# Design review: a nanobody against a Borreliaceae cytosolic protein

The target is a cytosolic protein from Borreliaceae, possibly a single domain of it.

Target sequence: MEDLSFKKVADVLKEYLDSDICVDNKLNASFILSKNWQIIFKDLSDKVRLLNLKDNKILFVAVKNSSVLYNISLNKSKIIKLIKEFTGLEILDIKVLIR

Starting nanobody, numbered sequentially along the chain: QVQLVESGGGPVEAGGSLRLSCAASGRIDDSYGLAWFRQAPGKEREFLSVLDLFLDEISIADSVKGRFTMSRDPAKITVYLQMNGLKPEDTAVYYCAALKISGGFGEYTESDVDDWGQGTQVTVSS

Predicted structure:
Amino acid sequence: MEDLSFKKVADVLKEYLDSDICVDNKLNASFILSKNWQIIFKDLSDKVRLLNLKDNKILFVAVKNSSVLYNISLNKSKIIKLIKEFTGLEILDIKVLIR
Amino acid sequence: QVQLVESGGGPVEAGGSLRLSCAASGRIDDSYGLAWFRQAPGKEREFLSVLDLFLDEISIADSVKGRFTMSRDPAKITVYLQMNGLKPEDTAVYYCAALKISGGFGEYTESDVDDWGQGTQVTVSS
């Protein structure tokens, strides 16, 4: 039986290393996330900002208020699934900061 | 529905400096970024820099980092592009642009832009 944690990490690293070799900044994980931002966050997309993607595992986002924070927190599982579906990134968690 | 008015372009000698201004008005809020692009003859519009109105952060394209800087007037929605060490290859029409920030920092393309200014010509002579 395959160890999914090892396979997923290696696959993600290989994909991003290959992207960096071919097309610098434009094909990195932050670019891919930003390109799909509206599909992922839908009506919230203009109220949410990408702050950082730590090790391609932890997505940090900024929001304007607790209403948006609450909405994202309730929907973390759906958002993580949409990210995988449209970008291939396997996000473990989303950290939401009010700014 | 963002109105953008650029100024400050013109002829300049190689090695010289120019400061471009862009005044933004209309229906603009924190969902927007204000950006500078340029279009050299025969080329596509090239992203130069963006100010994210939500995060109050500026990103500058690597191609002009160190020579161009972006700044803003905190009292009004006006952004500036300071261009130093100008070269003949900087000759272009420079555009102010308003775009919805999608996700985070990074580079944008002309297809991301909602509203363009009229453009201001910068001509750098040898």

All structures and outcomes here are computed predictions, with nothing measured in a laboratory.

## 1. D52→S

Binder D52, in CDR2, lies against target R49 and forms a salt bridge with it. With serine there, predicted association deteriorates sharply. The model cannot place this candidate reliably, probably because a short, neutral side chain cannot replace the charge pairing.

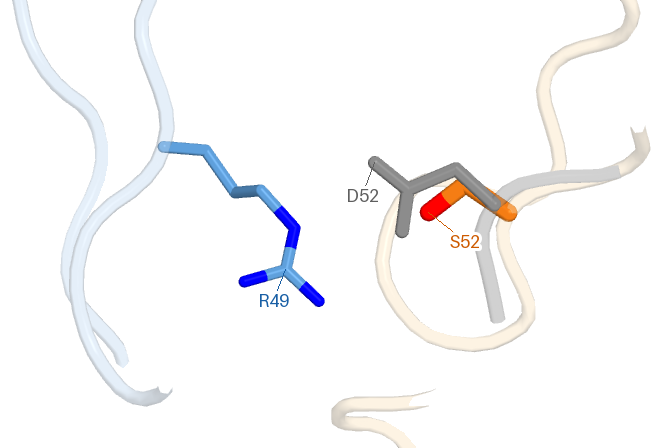
D52→S overlaid on the earlier pose, with the old side chain gray, the new one orange and target R49 blue. These views use one predicted model apiece and draw its polar contacts as dashes; the discussion ignores those that don't recur across predictions.

## 2. G103→W

In CDR3, binder G103 shares a backbone-to-backbone hydrogen bond with target L50. The binder bearing tryptophan is predicted to stick less well than the starting design. No dependable pose emerges; a bulky ring may keep the two backbones apart.

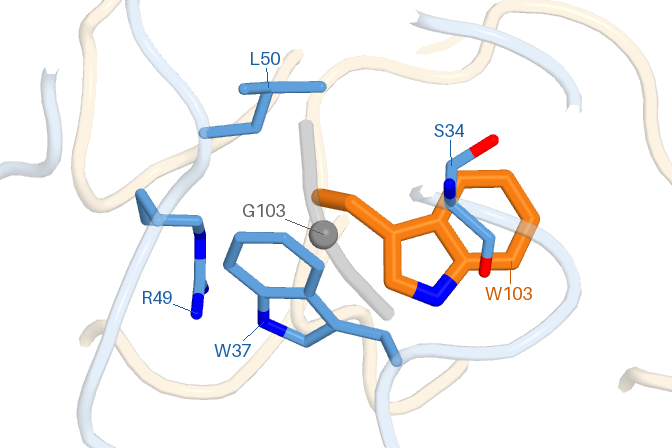
G103→W with target S34, W37, R49 and L50.

## 3. F105→L

Binder F105, also in CDR3, only grazes target L50. Swap in leucine and the nanobody is modelled as a stronger binder, becoming the best design so far. L105 makes no persistent target contact, so the contacts do not explain the gain.

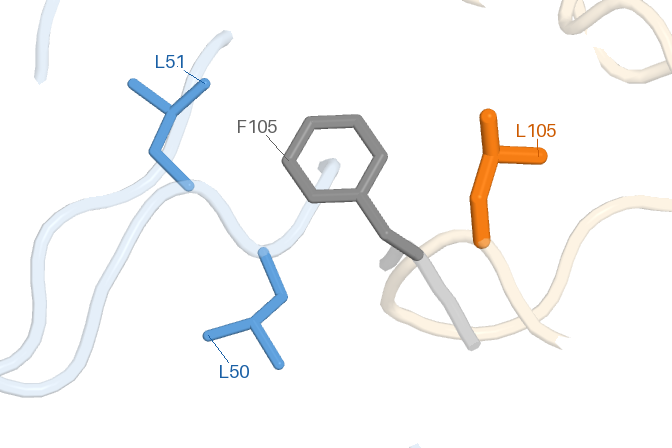
F105→L with target L50 and L51.

## 4. I101→P

Binder I101 in CDR3 rests against target R49. The expectation is that proline weakens binding, so isoleucine stays. P101 still touches R49 and adds a backbone hydrogen bond to it, as does binder S31, while binder F54 and S102 reach target K47 and W37, respectively. However, the backbone bonds from binder D30 to target R49 and binder G104 to target S34 disappear. Proline's rigidity may distort the fit enough to outweigh the additions.

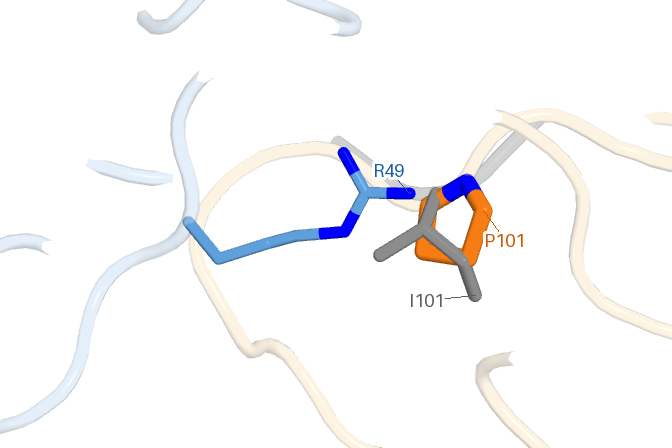
I101→P with target R49.

## 5. K100→R/I101→P

This candidate pairs the same proline with a substitution at binder K100, which only brushes target D46. Predicted binding is far worse than for the best design so far. R100 forms a salt bridge with D46, and binder P101 and S31 bond to target R49, but the binder's D30 and G104 bonds are again lost. An added charge pair apparently cannot compensate, though the contacts leave the larger drop unexplained.

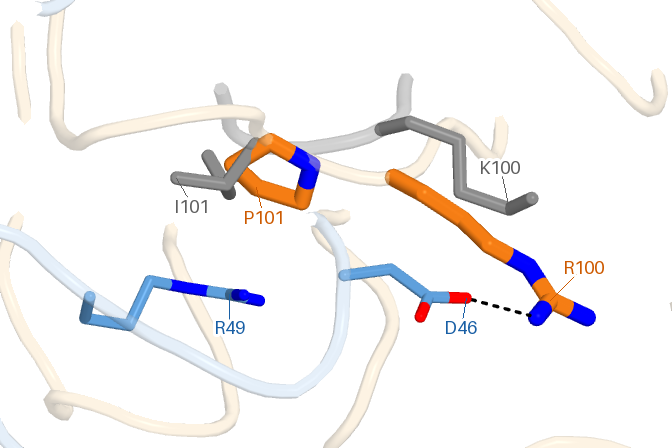
K100→R/I101→P with target D46 and R49.

## 6. F54→Y/G103→K

Binder F54 in CDR2 nestles against target R49, A62, V63 and K64, while binder G103 bonds to target L50. With both substitutions, modelled association falls steeply, and the pose is uncertain. The added hydroxyl or the long lysine could crowd the interface, but their effects cannot be separated.

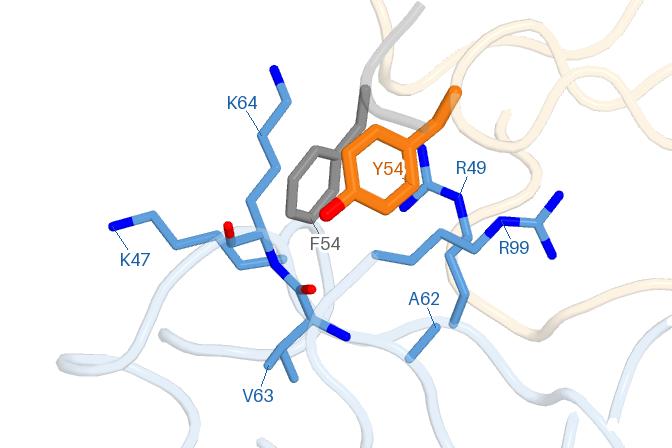
F54→Y with target K47, R49, A62, V63, K64 and R99.

## 7. G103→Y/G104→D

These two CDR3 glycines hydrogen-bond through their backbones to target L50 and S34, respectively. The binder bearing tyrosine and aspartate is expected to stick far less well than the best design so far. It finds no reliable placement, suggesting that this stretch needs glycine's small size or flexibility at one or both positions.

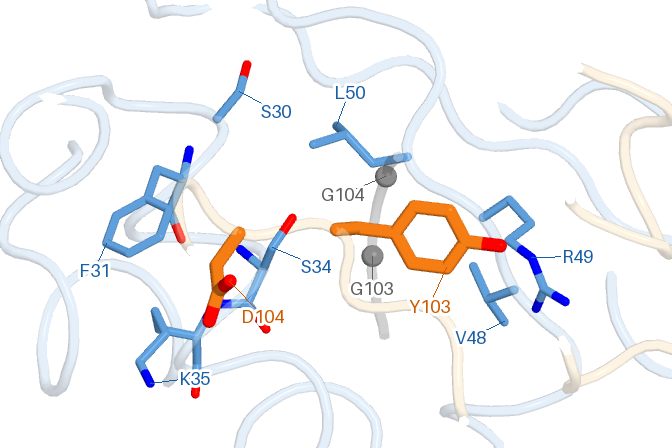
G103→Y/G104→D overlaid on the earlier pose, with target residues including S34, R49 and L50.

## 8. I101→P/S102→A

Binder I101 touches target R49, and its neighbor S102 hydrogen-bonds to the backbone of target S34. Swap in proline and alanine, and the predicted result is a much weaker binder. A102 lies against target S34 and W37 and takes over the L50 backbone bond from binder G103, while G104 loses its bond to S34. Binder P101 and S31 bond to target R49, and binder D112 pairs with target K35. The loop seems to settle into a poorer arrangement despite these new contacts.

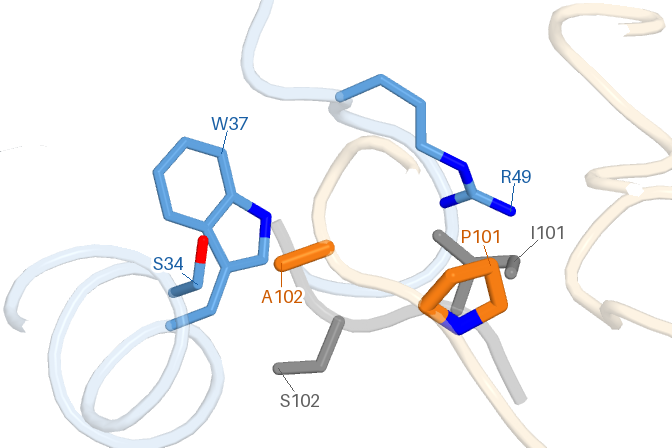
I101→P/S102→A with target S34, W37 and R49.

## 9. E57→R/G106→M

Neither binder E57 in CDR2 nor G106 in CDR3 has a lasting target contact. The prediction is that this pair strengthens binding, and both substitutions are carried forward. R57 hydrogen-bonds to the backbone of target L50, while M106 finds no regular partner. Binder L105 now meets target F31, and binder S31 gains a backbone bond to target R49. Replacing the acid at 57 may suit this surface, but this candidate alone cannot assign the credit.

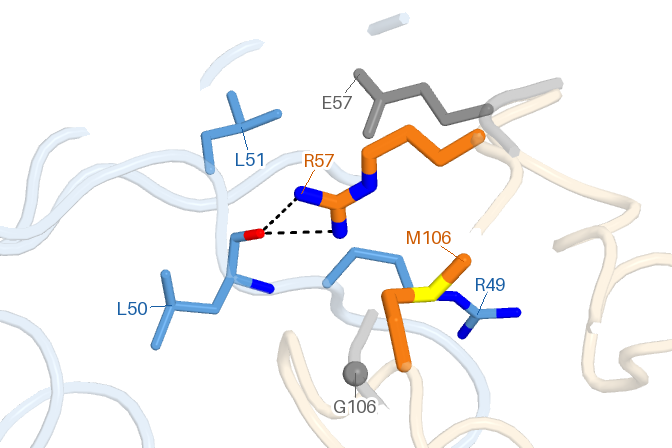
E57→R/G106→M with target R49, L50 and L51.

## 10. K100→R

In the best design so far, binder K100 forms a salt bridge with target D46. Computed binding with arginine is about equal, so lysine stays. R100 makes the same bridge, suggesting that either positive side chain serves.

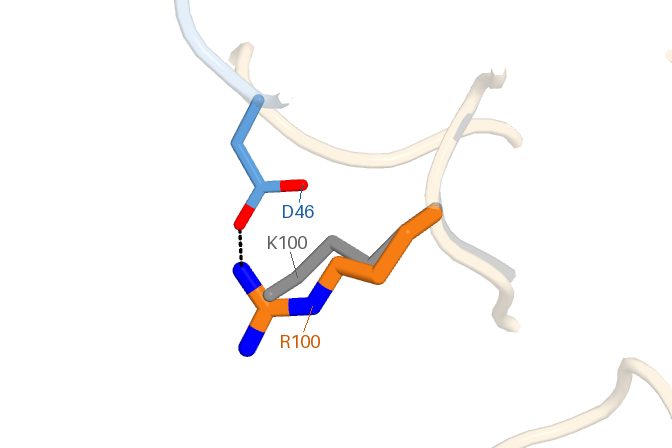
K100→R with target D46.

## 11. D30→G/G103→P

Binder D30 in CDR1 makes a salt bridge with target K64 and a backbone bond to target R49; binder G103 bonds to target L50. With glycine and proline in their places, predicted association deteriorates greatly, leaving no trustworthy pose. Either change could be responsible, since one removes a charge and the other a backbone NH.

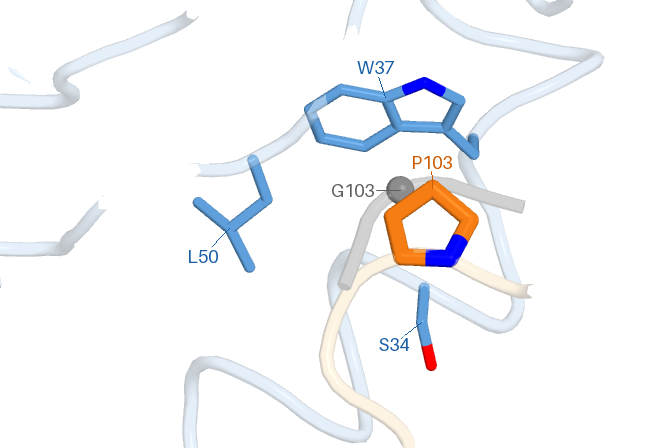
G103→P with target S34, W37 and L50.

## 12. R57→K/S102→Q

Binder R57 and S102 hydrogen-bond to the target backbone at L50 and S34, respectively. The binder bearing lysine and glutamine is modelled to stick about as well as the best design so far, which is retained. Both bonds vanish: K57 has no stable contact, and Q102 only skims target S34 and W37. Binder L55 gains contact with target L51. Neither bond seems essential, and the preserved positive charge at 57 may matter more.

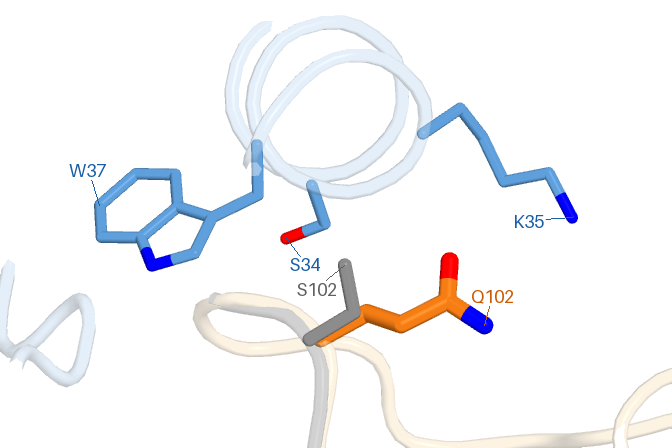
S102→Q with target S34, K35 and W37.

## 13. F54→N/L55→Y

In CDR2, binder F54 covers target R49, A62, V63, K64 and R99, and binder L55 leans on both arginines. Swap in asparagine and tyrosine, and the nanobody becomes a far weaker binder in the prediction. Its position is unresolved. Losing the broad nonpolar ring at 54 is a plausible cause, although extra bulk at 55 could also contribute.

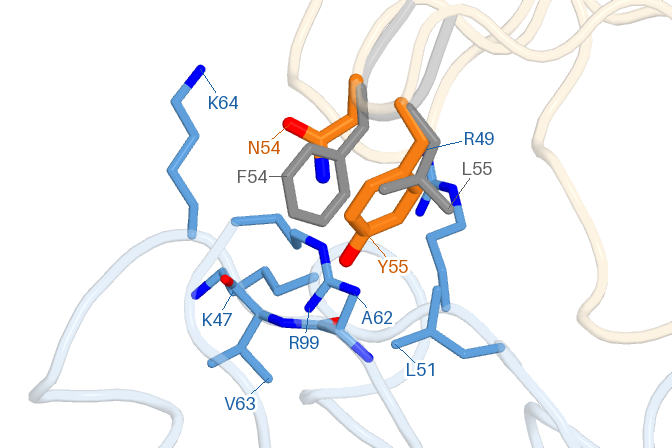
F54→N/L55→Y overlaid on the earlier pose, with target residues including R49, A62, V63, K64 and R99.

## 14. Y32→R

Binder Y32 in CDR1 makes only glancing contact with target R49. The expectation is that arginine strengthens binding, and this becomes the best design so far. R32 is just as marginal a contact, while binder L105 gains packing against target S34 and binder K100 loses its bridge to target D46. The benefit may be indirect; the contacts offer no clear explanation.

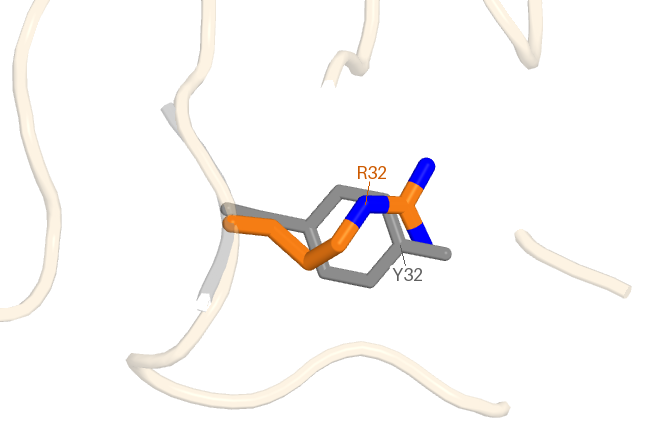
Y32→R, with no target residue close enough to be drawn.

## 15. D52→K

Binder D52 still pairs with target R49. Computed binding with lysine is far worse than for the best design so far, and no convincing pose is found. Like charges probably repel here. Together with the serine result, this points to a need for negative charge at 52.

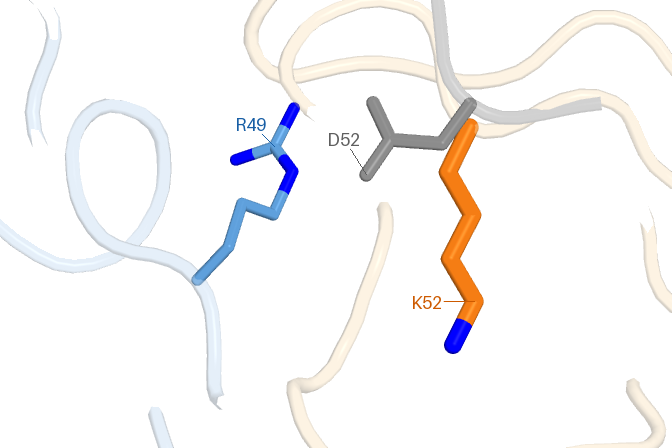
D52→K overlaid on the earlier pose, with target R49.

## 16. L105→H

Binder L105 now sits against target F31, S34 and K35, with a backbone bond to S34. With histidine, modelled association drops sharply. H105 keeps that bond and the F31 contact but loses the packing against S34 and K35. A flat, more polar ring seems to fit this helical surface less well than leucine's branched hydrocarbon.

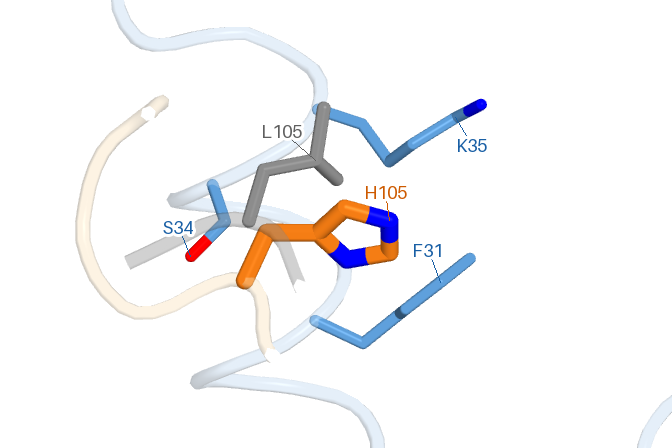
L105→H with target F31, S34 and K35.

## 17. G104→A

Binder G104 bonds through its backbone to target S34. The binder bearing alanine is predicted to stick far less well than the best design so far. A104 presses on target L50 instead, and the pose shifts. Even one methyl group appears too much for this tight spot.

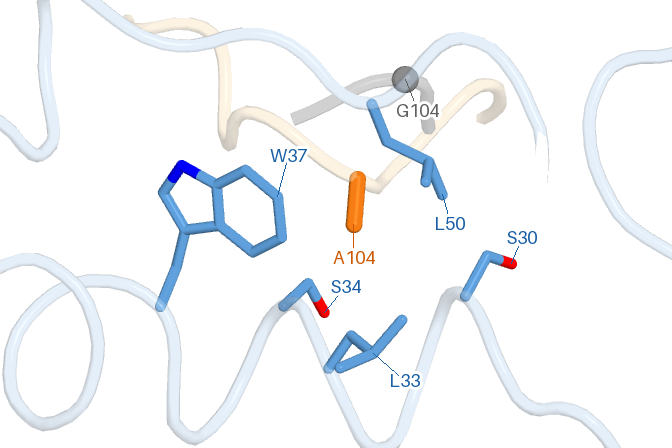
G104→A, with the old binder overlaid on the new pose, beside target S30, L33, S34, W37 and L50.

## 18. R57→E

Binder R57 bonds to the backbone of target L50; this candidate restores the original glutamate while keeping M106. Make that swap and the predicted result is a much weaker binder. E57 has no sustained contact, and binder L105 loses its backbone bond to target S34. This isolates position 57 as important. Since lysine is tolerated in candidate 12 without the hydrogen bond, charge is the likelier explanation.

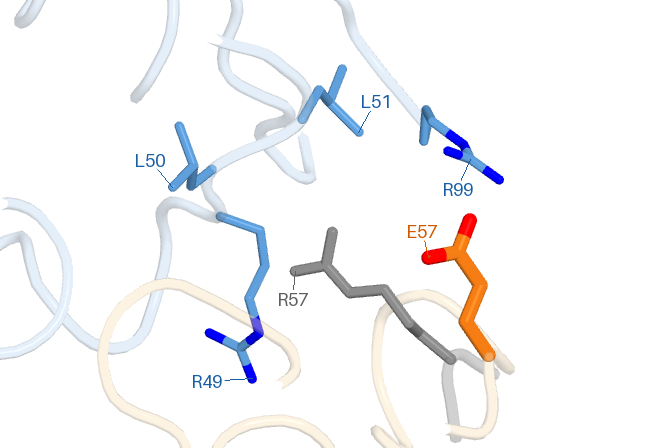
R57→E with target R49, L50, L51 and R99.

## The final design and what the target wants

The best design overall is candidate 14, carrying Y32→R/E57→R/F105→L/G106→M. It is predicted to bind far better than the start, with a confidently modelled interface.

Final sequence: QVQLVESGGGPVEAGGSLRLSCAASGRIDDSRGLAWFRQAPGKEREFLSVLDLFLDRISIADSVKGRFTMSRDPAKITVYLQMNGLKPEDTAVYYCAALKISGGLMEYTESDVDDWGQGTQVTVSS

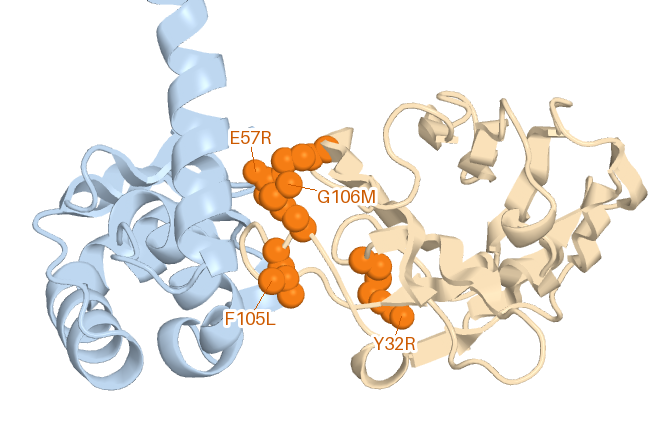
The final complex, with the target pale blue, the binder pale orange and side chains that differ from the start as orange spheres.

The predictions favor a binder that surrounds target R49, with an acid at binder position 52 and nonpolar side chains at 54, 55 and 101. Binder F54 extends that packing across target A62, V63, K64 and R99. Binder D30 and S31 add backbone bonds to R49, and D30 also pairs with K64. Positions 30, 54 and 55 are changed only in paired substitutions, so their individual requirements are less certain.

Near target S34 and L50, the predictions favor glycines at binder 103 and 104, followed by leucine at 105 against the target helix. They also favor a positive side chain at binder 57 and, for unclear reasons, arginine at 32. Binder positions 100 and 102 show some tolerance, and the contribution of M106 is unknown.

The changes to avoid, on these predictions, are removing the acid at 52, placing one at 57, proline at 101, added bulk at 103 or 104, and phenylalanine or histidine at 105.